The target is an M15 family metallopeptidase from Clostridioides difficile, and the binder is a nanobody. The structures and binding effects described here all come from computational prediction; none has been measured.

Target sequence: MTSLVGQINEFNNTKEAKWLYENAYKYGFILRYPEGKENITGYMYESWHYRYVGTEHSKNFAMNNLTLEEYLHIN

Starting nanobody, the first parent sequence: QVQLVESGGGLVRTGGSLRLSCAASGSVSDIFRRKWYRQAPGLQREWIATILDEDDIGYASSVEGRFTGSRENEETVYLYLNNLEPEDTAVYYCEVNMMFTSRSYWGQGTQVTVSS

The two are predicted to dock like this:
Amino acid sequence: MTSLVGQINEFNNTKEAKWLYENAYKYGFILRYPEGKENITGYMYESWHYRYVGTEHSKNFAMNNLTLEEYLHIN
Amino acid sequence: QVQLVESGGGLVRTGGSLRLSCAASGSVSDIFRRKWYRQAPGLQREWIATILDEDDIGYASSVEGRFTGSRENEETVYLYLNNLEPEDTAVYYCEVNMMFTSRSYWGQGTQVTVSS
Repeated sequence: MTSLVGQINEFNNTKEAKWLYENAYKYGFILRYPEGKENITGYMYESWHYRYVGTEHSKNFAMNNLTLEEYLHIN
Repeated sequence: QVQLVESGGGLVRTGGSLRLSCAASGSVSDIFRRKWYRQAPGLQREWIATILDEDDIGYASSVEGRFTGSRENEETVYLYLNNLEPEDTAVYYCEVNMMFTSRSYWGQGTQVTVSS
């Protein structure tokens, strides 16, 4: 049986994770700690961790590949 | 891996129209963002449009109202260029960003030349 950390890491490559990545912005959510941006967010990639920011903002994040930290510095 | 091929560029008169295509092959189902850029001689590459899906498309202010992006399917996106001006003369590029990593792949570009 996988540990909690192992269960979380197994989500990274699932079709559910892909669907979330593709569609969450349509419902006002962003992936909070994306892969490759650990220097900016201070956290490891967490494929399950989405944050609600509203649909106008989430679309902007998705179009521009922004983290919350980057968005706050631009605005 | 993804490979991109742009096409549809050419010589057109001021006020004319063109349709550019970007055809992707390889891991196309893993593409998240599809983008158009252009680069005129001596200038920095300029972002033109980002296509997330059929309904979620953003444009640079310099082309809004004249250019329209669209996604035909997972493999192909278009850029419709209308009311072209000599200042639109450039090599037009497509870029894709992959899901999760946002890794980029670029096409070789297609030349658009607008004559007066």

## Phe100→Ile

The first substitution replaces Phe100, in CDR3 of the binder. In the parent sequence its ring lies against target residues Ala17, Lys18, Tyr21 and Tyr45. The change to Ile is predicted to be neutral, and the parent sequence is kept. Ile100 still packs on Tyr21 and Tyr45 but no longer on Ala17 or Lys18. Probably a greasy side chain against the two tyrosines preserves most of what this position offers.

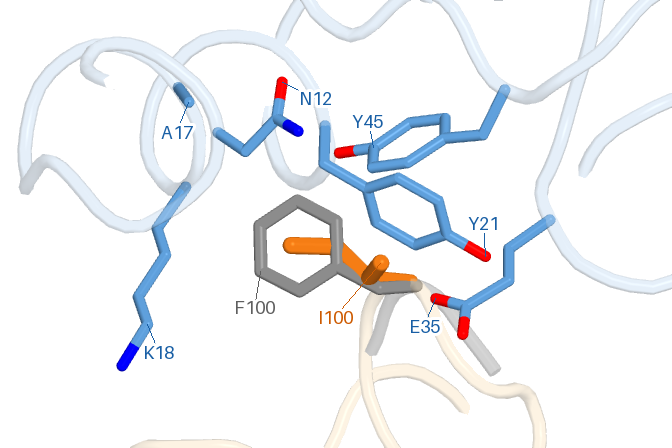
Phe100→Ile in close-up, with the old side chain gray, the new one orange and target residues, including Ala17, Lys18, Tyr21 and Tyr45, blue. Here and below, any dashes link polar atoms that lie close in one sampled model; the text goes by what most predictions agree on, which may be fewer bonds.

## Met99→Leu

Met99, the neighboring CDR3 residue of the binder, rests on target residues Lys18, Tyr21 and Glu22. With Leu in its place, the mutant is predicted to bind more weakly, so the parent sequence stands. Leu99 touches the same three residues. Elsewhere, the backbone of binder Phe100 gains a hydrogen bond with the backbone of target Glu35, while the salt bridge between binder Asp30 and target Lys18 disappears. Loss of that charge pairing may explain the result, since the local packing looks unchanged.

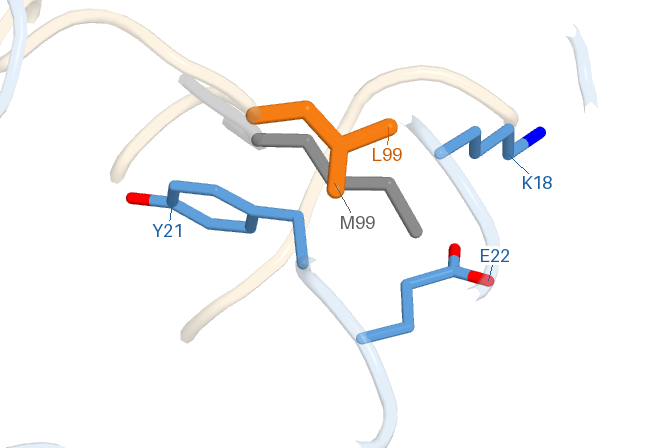
Met99→Leu beside target residues Lys18, Tyr21 and Glu22.

## Phe100→Leu

This substitution returns to binder Phe100 and its packing on target Ala17, Lys18, Tyr21 and Tyr45. Leu is predicted to be tolerated, with no real gain or loss, and the parent sequence does not change. Leu100 keeps its contacts with Ala17, Lys18 and Tyr21, and its backbone hydrogen-bonds to Tyr45. Nearby, binder Ser102 gives up its hydrogen bond to target Asn65 and engages Glu35 instead. As with Ile, a nonpolar side chain appears sufficient here, and the exchanged contacts seem to balance.

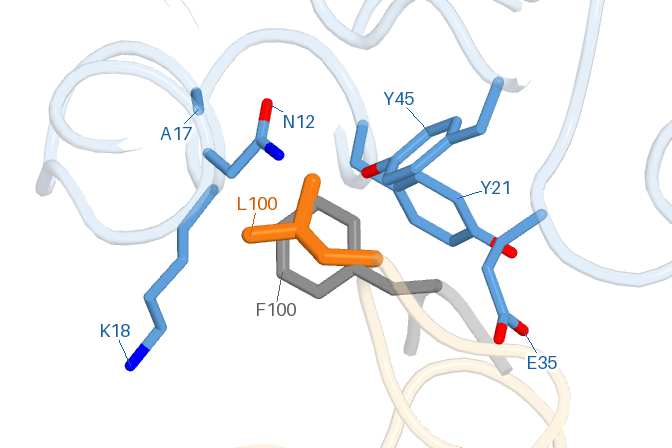
Phe100→Leu near target residues Ala17, Lys18, Tyr21, Glu35 and Tyr45.

## Phe32→Tyr

Phe32, in CDR1 of the binder, packs on target residues Tyr21, Glu22, Tyr25 and Ala62. Replacing it with Tyr adds a hydroxyl group to the ring. The modelled interface deteriorates, and the parent sequence is retained. Tyr32 still meets Tyr21 and Glu22 but loses Tyr25 and Ala62, and the hydrogen bond from binder Ser102 to target Asn65 is also lost. The added polar group probably sits poorly in a contact that is largely nonpolar and aromatic.

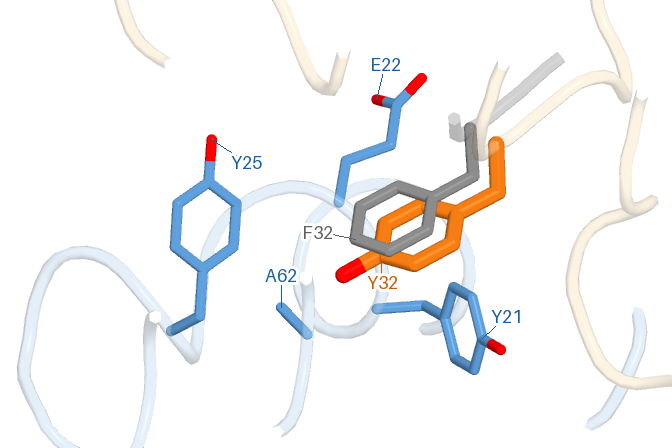
Phe32→Tyr among target residues Tyr21, Glu22, Tyr25 and Ala62.

## Phe32→Leu

At the same binder position, Leu now replaces the ring that covers target Tyr21, Glu22, Tyr25 and Ala62. This substitution is predicted to be severely damaging and is not carried forward. The model gives no reliable placement for the mutant, so its contacts cannot be read. Leu is nonpolar but has no aromatic ring, which suggests that greasiness alone does not replace Phe32 beside the target's tyrosines.

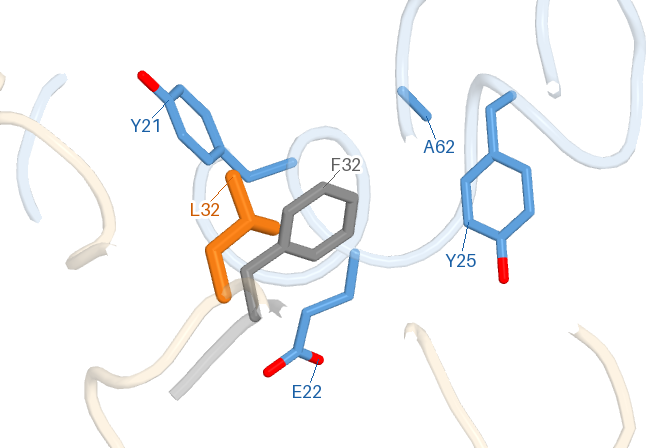
Phe32→Leu, with target residues Tyr21, Glu22, Tyr25 and Ala62.

## Leu52→Pro

Leu52, in CDR2 of the binder, packs on target residues Tyr25, Ala62 and Met63. Pro takes its place in this mutant. Predicted binding falls sharply, and the parent sequence stays as it was. No trustworthy arrangement of the complex emerges. Pro is smaller than Leu and restricts the backbone, so both the packing and the shape of the loop may suffer; the prediction does not separate the two.

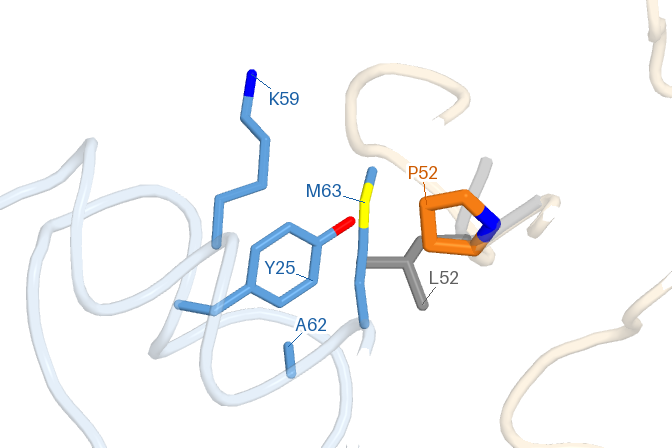
Leu52→Pro laid onto the earlier design's pose, near target residues Tyr25, Lys59, Ala62 and Met63.

## Asp53→Arg

Binder Asp53, also in CDR2, forms a salt bridge with target Lys26. Arg reverses its charge. The mutant is predicted to bind more weakly, leaving the parent sequence in place. Arg53 finds a new salt bridge with target Glu22 and packs on it, but lies close to the like-charged Lys18. Binder Arg33 and Thr50 gain contacts with Ala62 and the Met63 backbone, respectively. Against this, binder Glu54 comes near Glu22, Asp30 loses its salt bridge with Lys18, and Ser102 loses its hydrogen bond to Asn65. The new attraction probably does not repay the disturbed charge pattern.

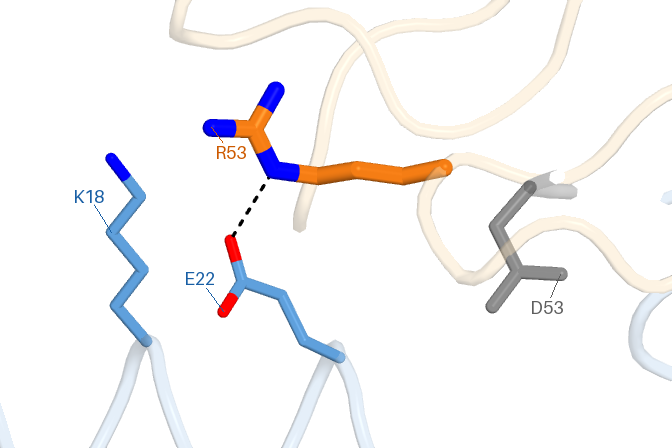
Asp53→Arg near target residues Lys18 and Glu22, with the old binder laid onto the new pose.

## Phe32→Ile

Phe32 of the binder is changed once more, this time to Ile, in place of the ring packed on target Tyr21, Glu22, Tyr25 and Ala62. The substitution is predicted to be strongly deleterious, and Phe32 remains. Again the model cannot place the mutant with confidence. Like Leu, Ile is nonpolar without being aromatic, consistent with a need for a flat ring at this site.

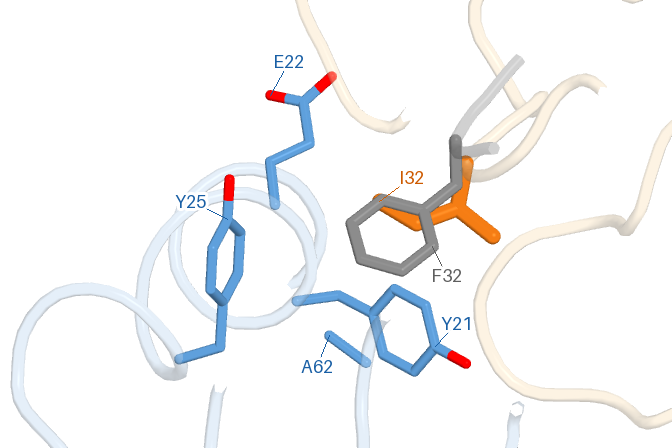
Phe32→Ile, with target residues Tyr21, Glu22, Tyr25 and Ala62.

## Leu52→Phe

Here binder Leu52, which contacts target Tyr25, Ala62 and Met63, becomes the larger, aromatic Phe. The modelled interface deteriorates drastically, and the parent sequence is unchanged. There is no dependable pose from which to read new contacts. The extra bulk may be more than the space around Leu52 can accept.

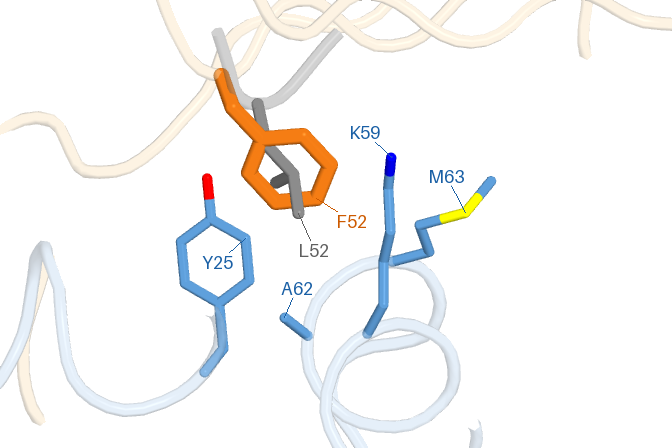
Leu52→Phe near target residues Tyr25, Lys59, Ala62 and Met63.

## Arg33→Phe

Arg33, in CDR1 of the binder, uses its side chain to hydrogen-bond to the backbone of target Ala62 and to Asn65, on which it also packs. Phe replaces it. A large loss of binding is predicted, and Arg33 is kept. The mutant's position on the target is left unresolved. Phe has no side-chain group able to form a hydrogen bond, a likely handicap beside the polar Asn65.

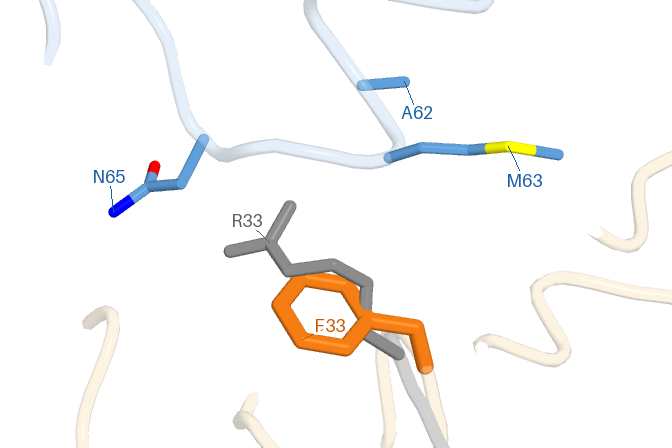
Arg33→Phe laid onto the earlier design's pose, near target residues Ala62, Met63 and Asn65.

## Gly58→Pro

Gly58, in CDR2 of the binder, has only a marginal contact with target Met63. Changing it to Pro is predicted to be highly damaging, and the parent sequence goes forward unaltered. The complex cannot be modelled with confidence. Because Gly58 contributes so little contact, the likelier problem is the backbone: Gly is flexible, whereas Pro is rigid.

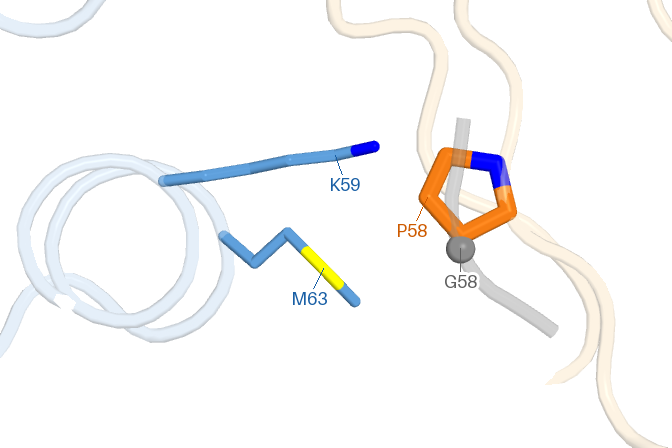
Gly58→Pro near target residues Lys59 and Met63.

## Arg33→Ile

Binder Arg33 and its hydrogen bonds to target Asn65 and the Ala62 backbone are tested again, now with Ile. The mutant is predicted to bind far more weakly, and Arg33 stays. No credible pose is available. Ile, like Phe, is wholly nonpolar, which may suit the surroundings of Asn65 badly.

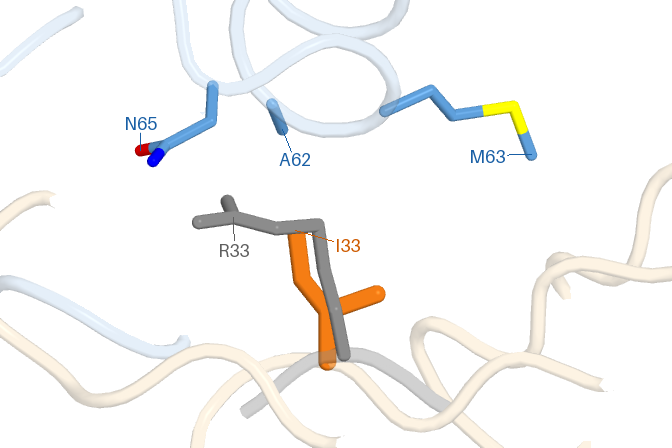
Arg33→Ile near target residues Ala62, Met63 and Asn65.

## Ser29→Asp

Ser29, in CDR1 of the binder, lies at the margin of the interface, with little more than a glancing contact with target Lys18. Asp introduces a negative charge. The effect is predicted to be neutral, and the parent sequence is retained. Asp29 remains just as peripheral and forms no salt bridge with Lys18, which probably explains why the opposite charge brings no benefit.

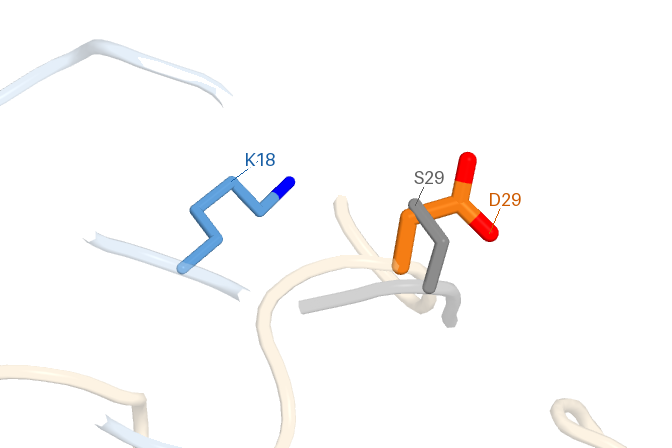
Ser29→Asp beside target residue Lys18.

## Asp53→Glu

Asp53 of the binder, paired with target Lys26, is replaced by Glu, which has the same charge on a longer side chain. This is predicted to be deleterious, so Asp53 remains. The salt bridge to Lys26 survives, and the backbones of binder Phe100 and target Glu35 become hydrogen-bonded. However, binder Asp56 no longer packs on Tyr25, and Ser102 loses its hydrogen bond to Asn65. The extra length may displace neighboring contacts, even with the charge preserved.

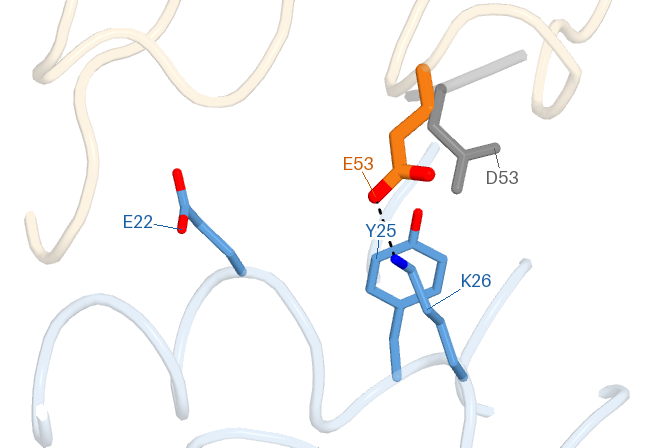
Asp53→Glu near target residues Glu22, Tyr25 and Lys26.

## Asp53→Gln

Gln removes the charge from binder Asp53 and, with it, this residue's salt bridge to target Lys26. The modelled interface deteriorates, and the parent sequence is kept. Gln53 makes only slight contact with Glu22. Binder Glu54 takes over the salt bridge to Lys26, and Phe100 gains a backbone hydrogen bond with Glu35, but Asp56 loses its packing on Tyr25. Gln is both uncharged and longer than Asp, and either feature could contribute.

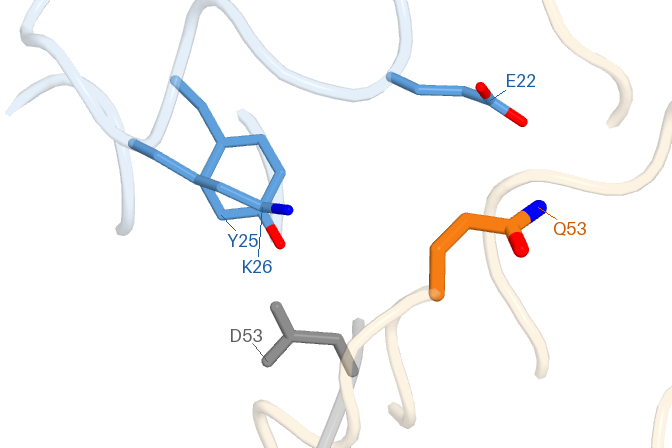
Asp53→Gln near target residues Glu22, Tyr25 and Lys26.

## Ser102→Asn

Ser102, in CDR3 of the binder, hydrogen-bonds to target Asn65. Asn is also polar, but larger. The substitution is predicted to be beneficial, and the mutant becomes the new parent sequence. Asn102 packs on Asn65 rather than hydrogen-bonding to it. The gain may come from the fuller contact of a bigger polar side chain.

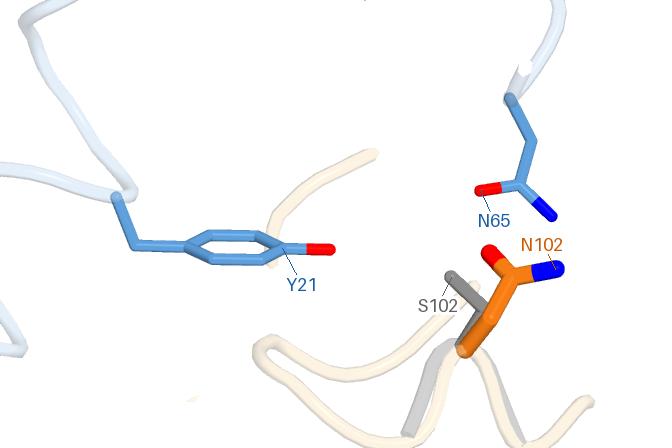
Ser102→Asn near target residues Tyr21 and Asn65.

## Arg33→Trp

In the parent sequence, which now carries Asn102, binder Arg33 hydrogen-bonds to the backbone of target Ala62 and packs on Asn65. Trp takes its place. The mutant is predicted to bind more tightly and becomes the parent sequence. Trp33 keeps the packing on Asn65 but not the hydrogen bond to Ala62. Around it, binder Lys35 hydrogen-bonds to the backbone of Met63, Asn102 does so to the backbone of Glu35, and Phe100 reaches Asn12, while Phe32 loses Ala62. Trp is large and aromatic yet has a polar ring nitrogen, a combination that may suit this site better than Phe or Ile.

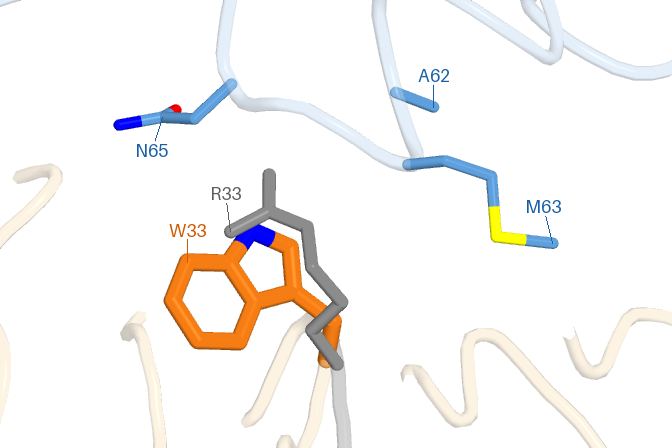
Arg33→Trp near target residues Ala62, Met63 and Asn65.

## Phe100→Tyr

With Trp33 and Asn102 in place, binder Phe100 packs on target Asn12, Ala17, Lys18 and Tyr21. Tyr adds a hydroxyl group to its ring. The substitution is predicted to be severely deleterious, and Phe100 is retained. The mutant yields no reliable pose. The extra polar group may be poorly accommodated where nonpolar side chains are accepted.

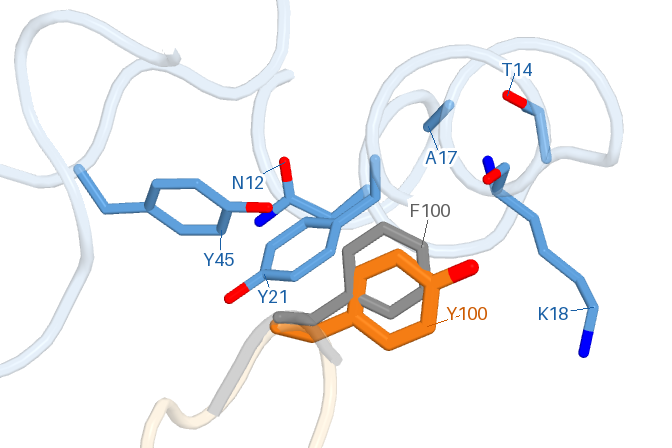
Phe100→Tyr near target residues Asn12, Ala17, Lys18, Tyr21 and Tyr45.

## Leu52→Phe, with Trp33 and Asn102

The same substitution at binder Leu52 is now made in the current parent sequence, where Leu52 still packs on target Tyr25, Ala62 and Met63. Phe is predicted to be strongly damaging in this setting too, and Leu52 is kept. Once more the pose is too uncertain to interpret. Excess bulk remains the simplest explanation.

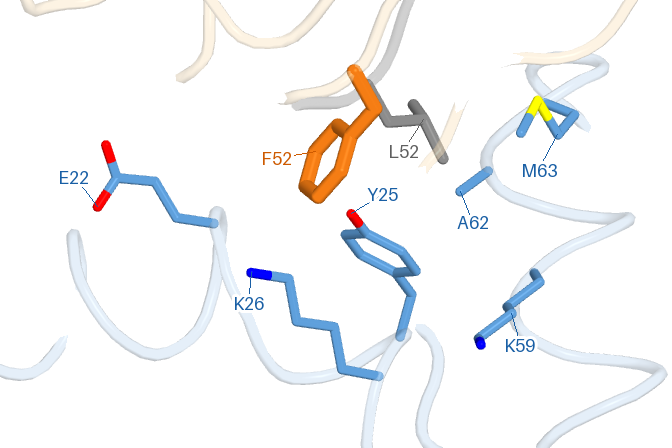
Leu52→Phe laid onto the earlier design's pose, near target residues Tyr25, Lys59, Ala62 and Met63.

## The overall best design

The best design carries two substitutions, Ser102→Asn and Arg33→Trp. It is predicted to bind more tightly than the starting nanobody, though confidence in its modelled interface is only moderate.

Final nanobody: QVQLVESGGGLVRTGGSLRLSCAASGSVSDIFWRKWYRQAPGLQREWIATILDEDDIGYASSVEGRFTGSRENEETVYLYLNNLEPEDTAVYYCEVNMMFTNRSYWGQGTQVTVSS

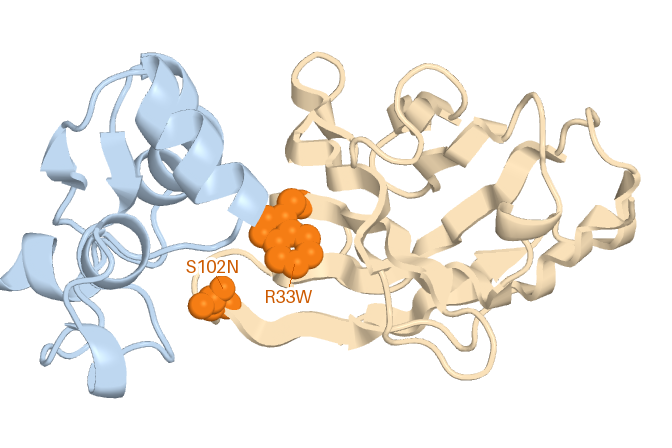
The whole final complex, with the target pale blue, the binder pale orange and the side chains that differ from the start shown as orange spheres.

## What this target wants from a binder

The predictions favor a nonpolar center bordered by well-placed charges. Binder position 32 calls for Phe, set against target Tyr21, Glu22 and Tyr25: Tyr weakens predicted binding, and the nonaromatic Leu and Ile do far worse. Position 52 favors Leu against Tyr25, Ala62 and Met63, with both Pro and Phe to be avoided. Position 100 accepts Phe, Ile or Leu in the starting background, but not Tyr in the improved one. Met is preferred to Leu at position 99, the only alternative tried there.

Among the charged positions, 53 favors Asp, opposite Lys26; keeping the charge on a longer side chain is not enough, and neither removing nor reversing it helps. Asp30 and Asp56 also form salt bridges, with Lys18 and Lys59, but neither was varied. A further negative charge at position 29 adds nothing.

Near Asn65, the predictions favor Asn at position 102 and Trp at position 33. Trp was tried only with Asn102 present, whereas Phe and Ile were tried at position 33 without it, so the comparison among them is not a clean one. Finally, Gly58 is best left alone: Pro there is predicted to be very costly, even though Gly58 itself makes almost no contact with the target.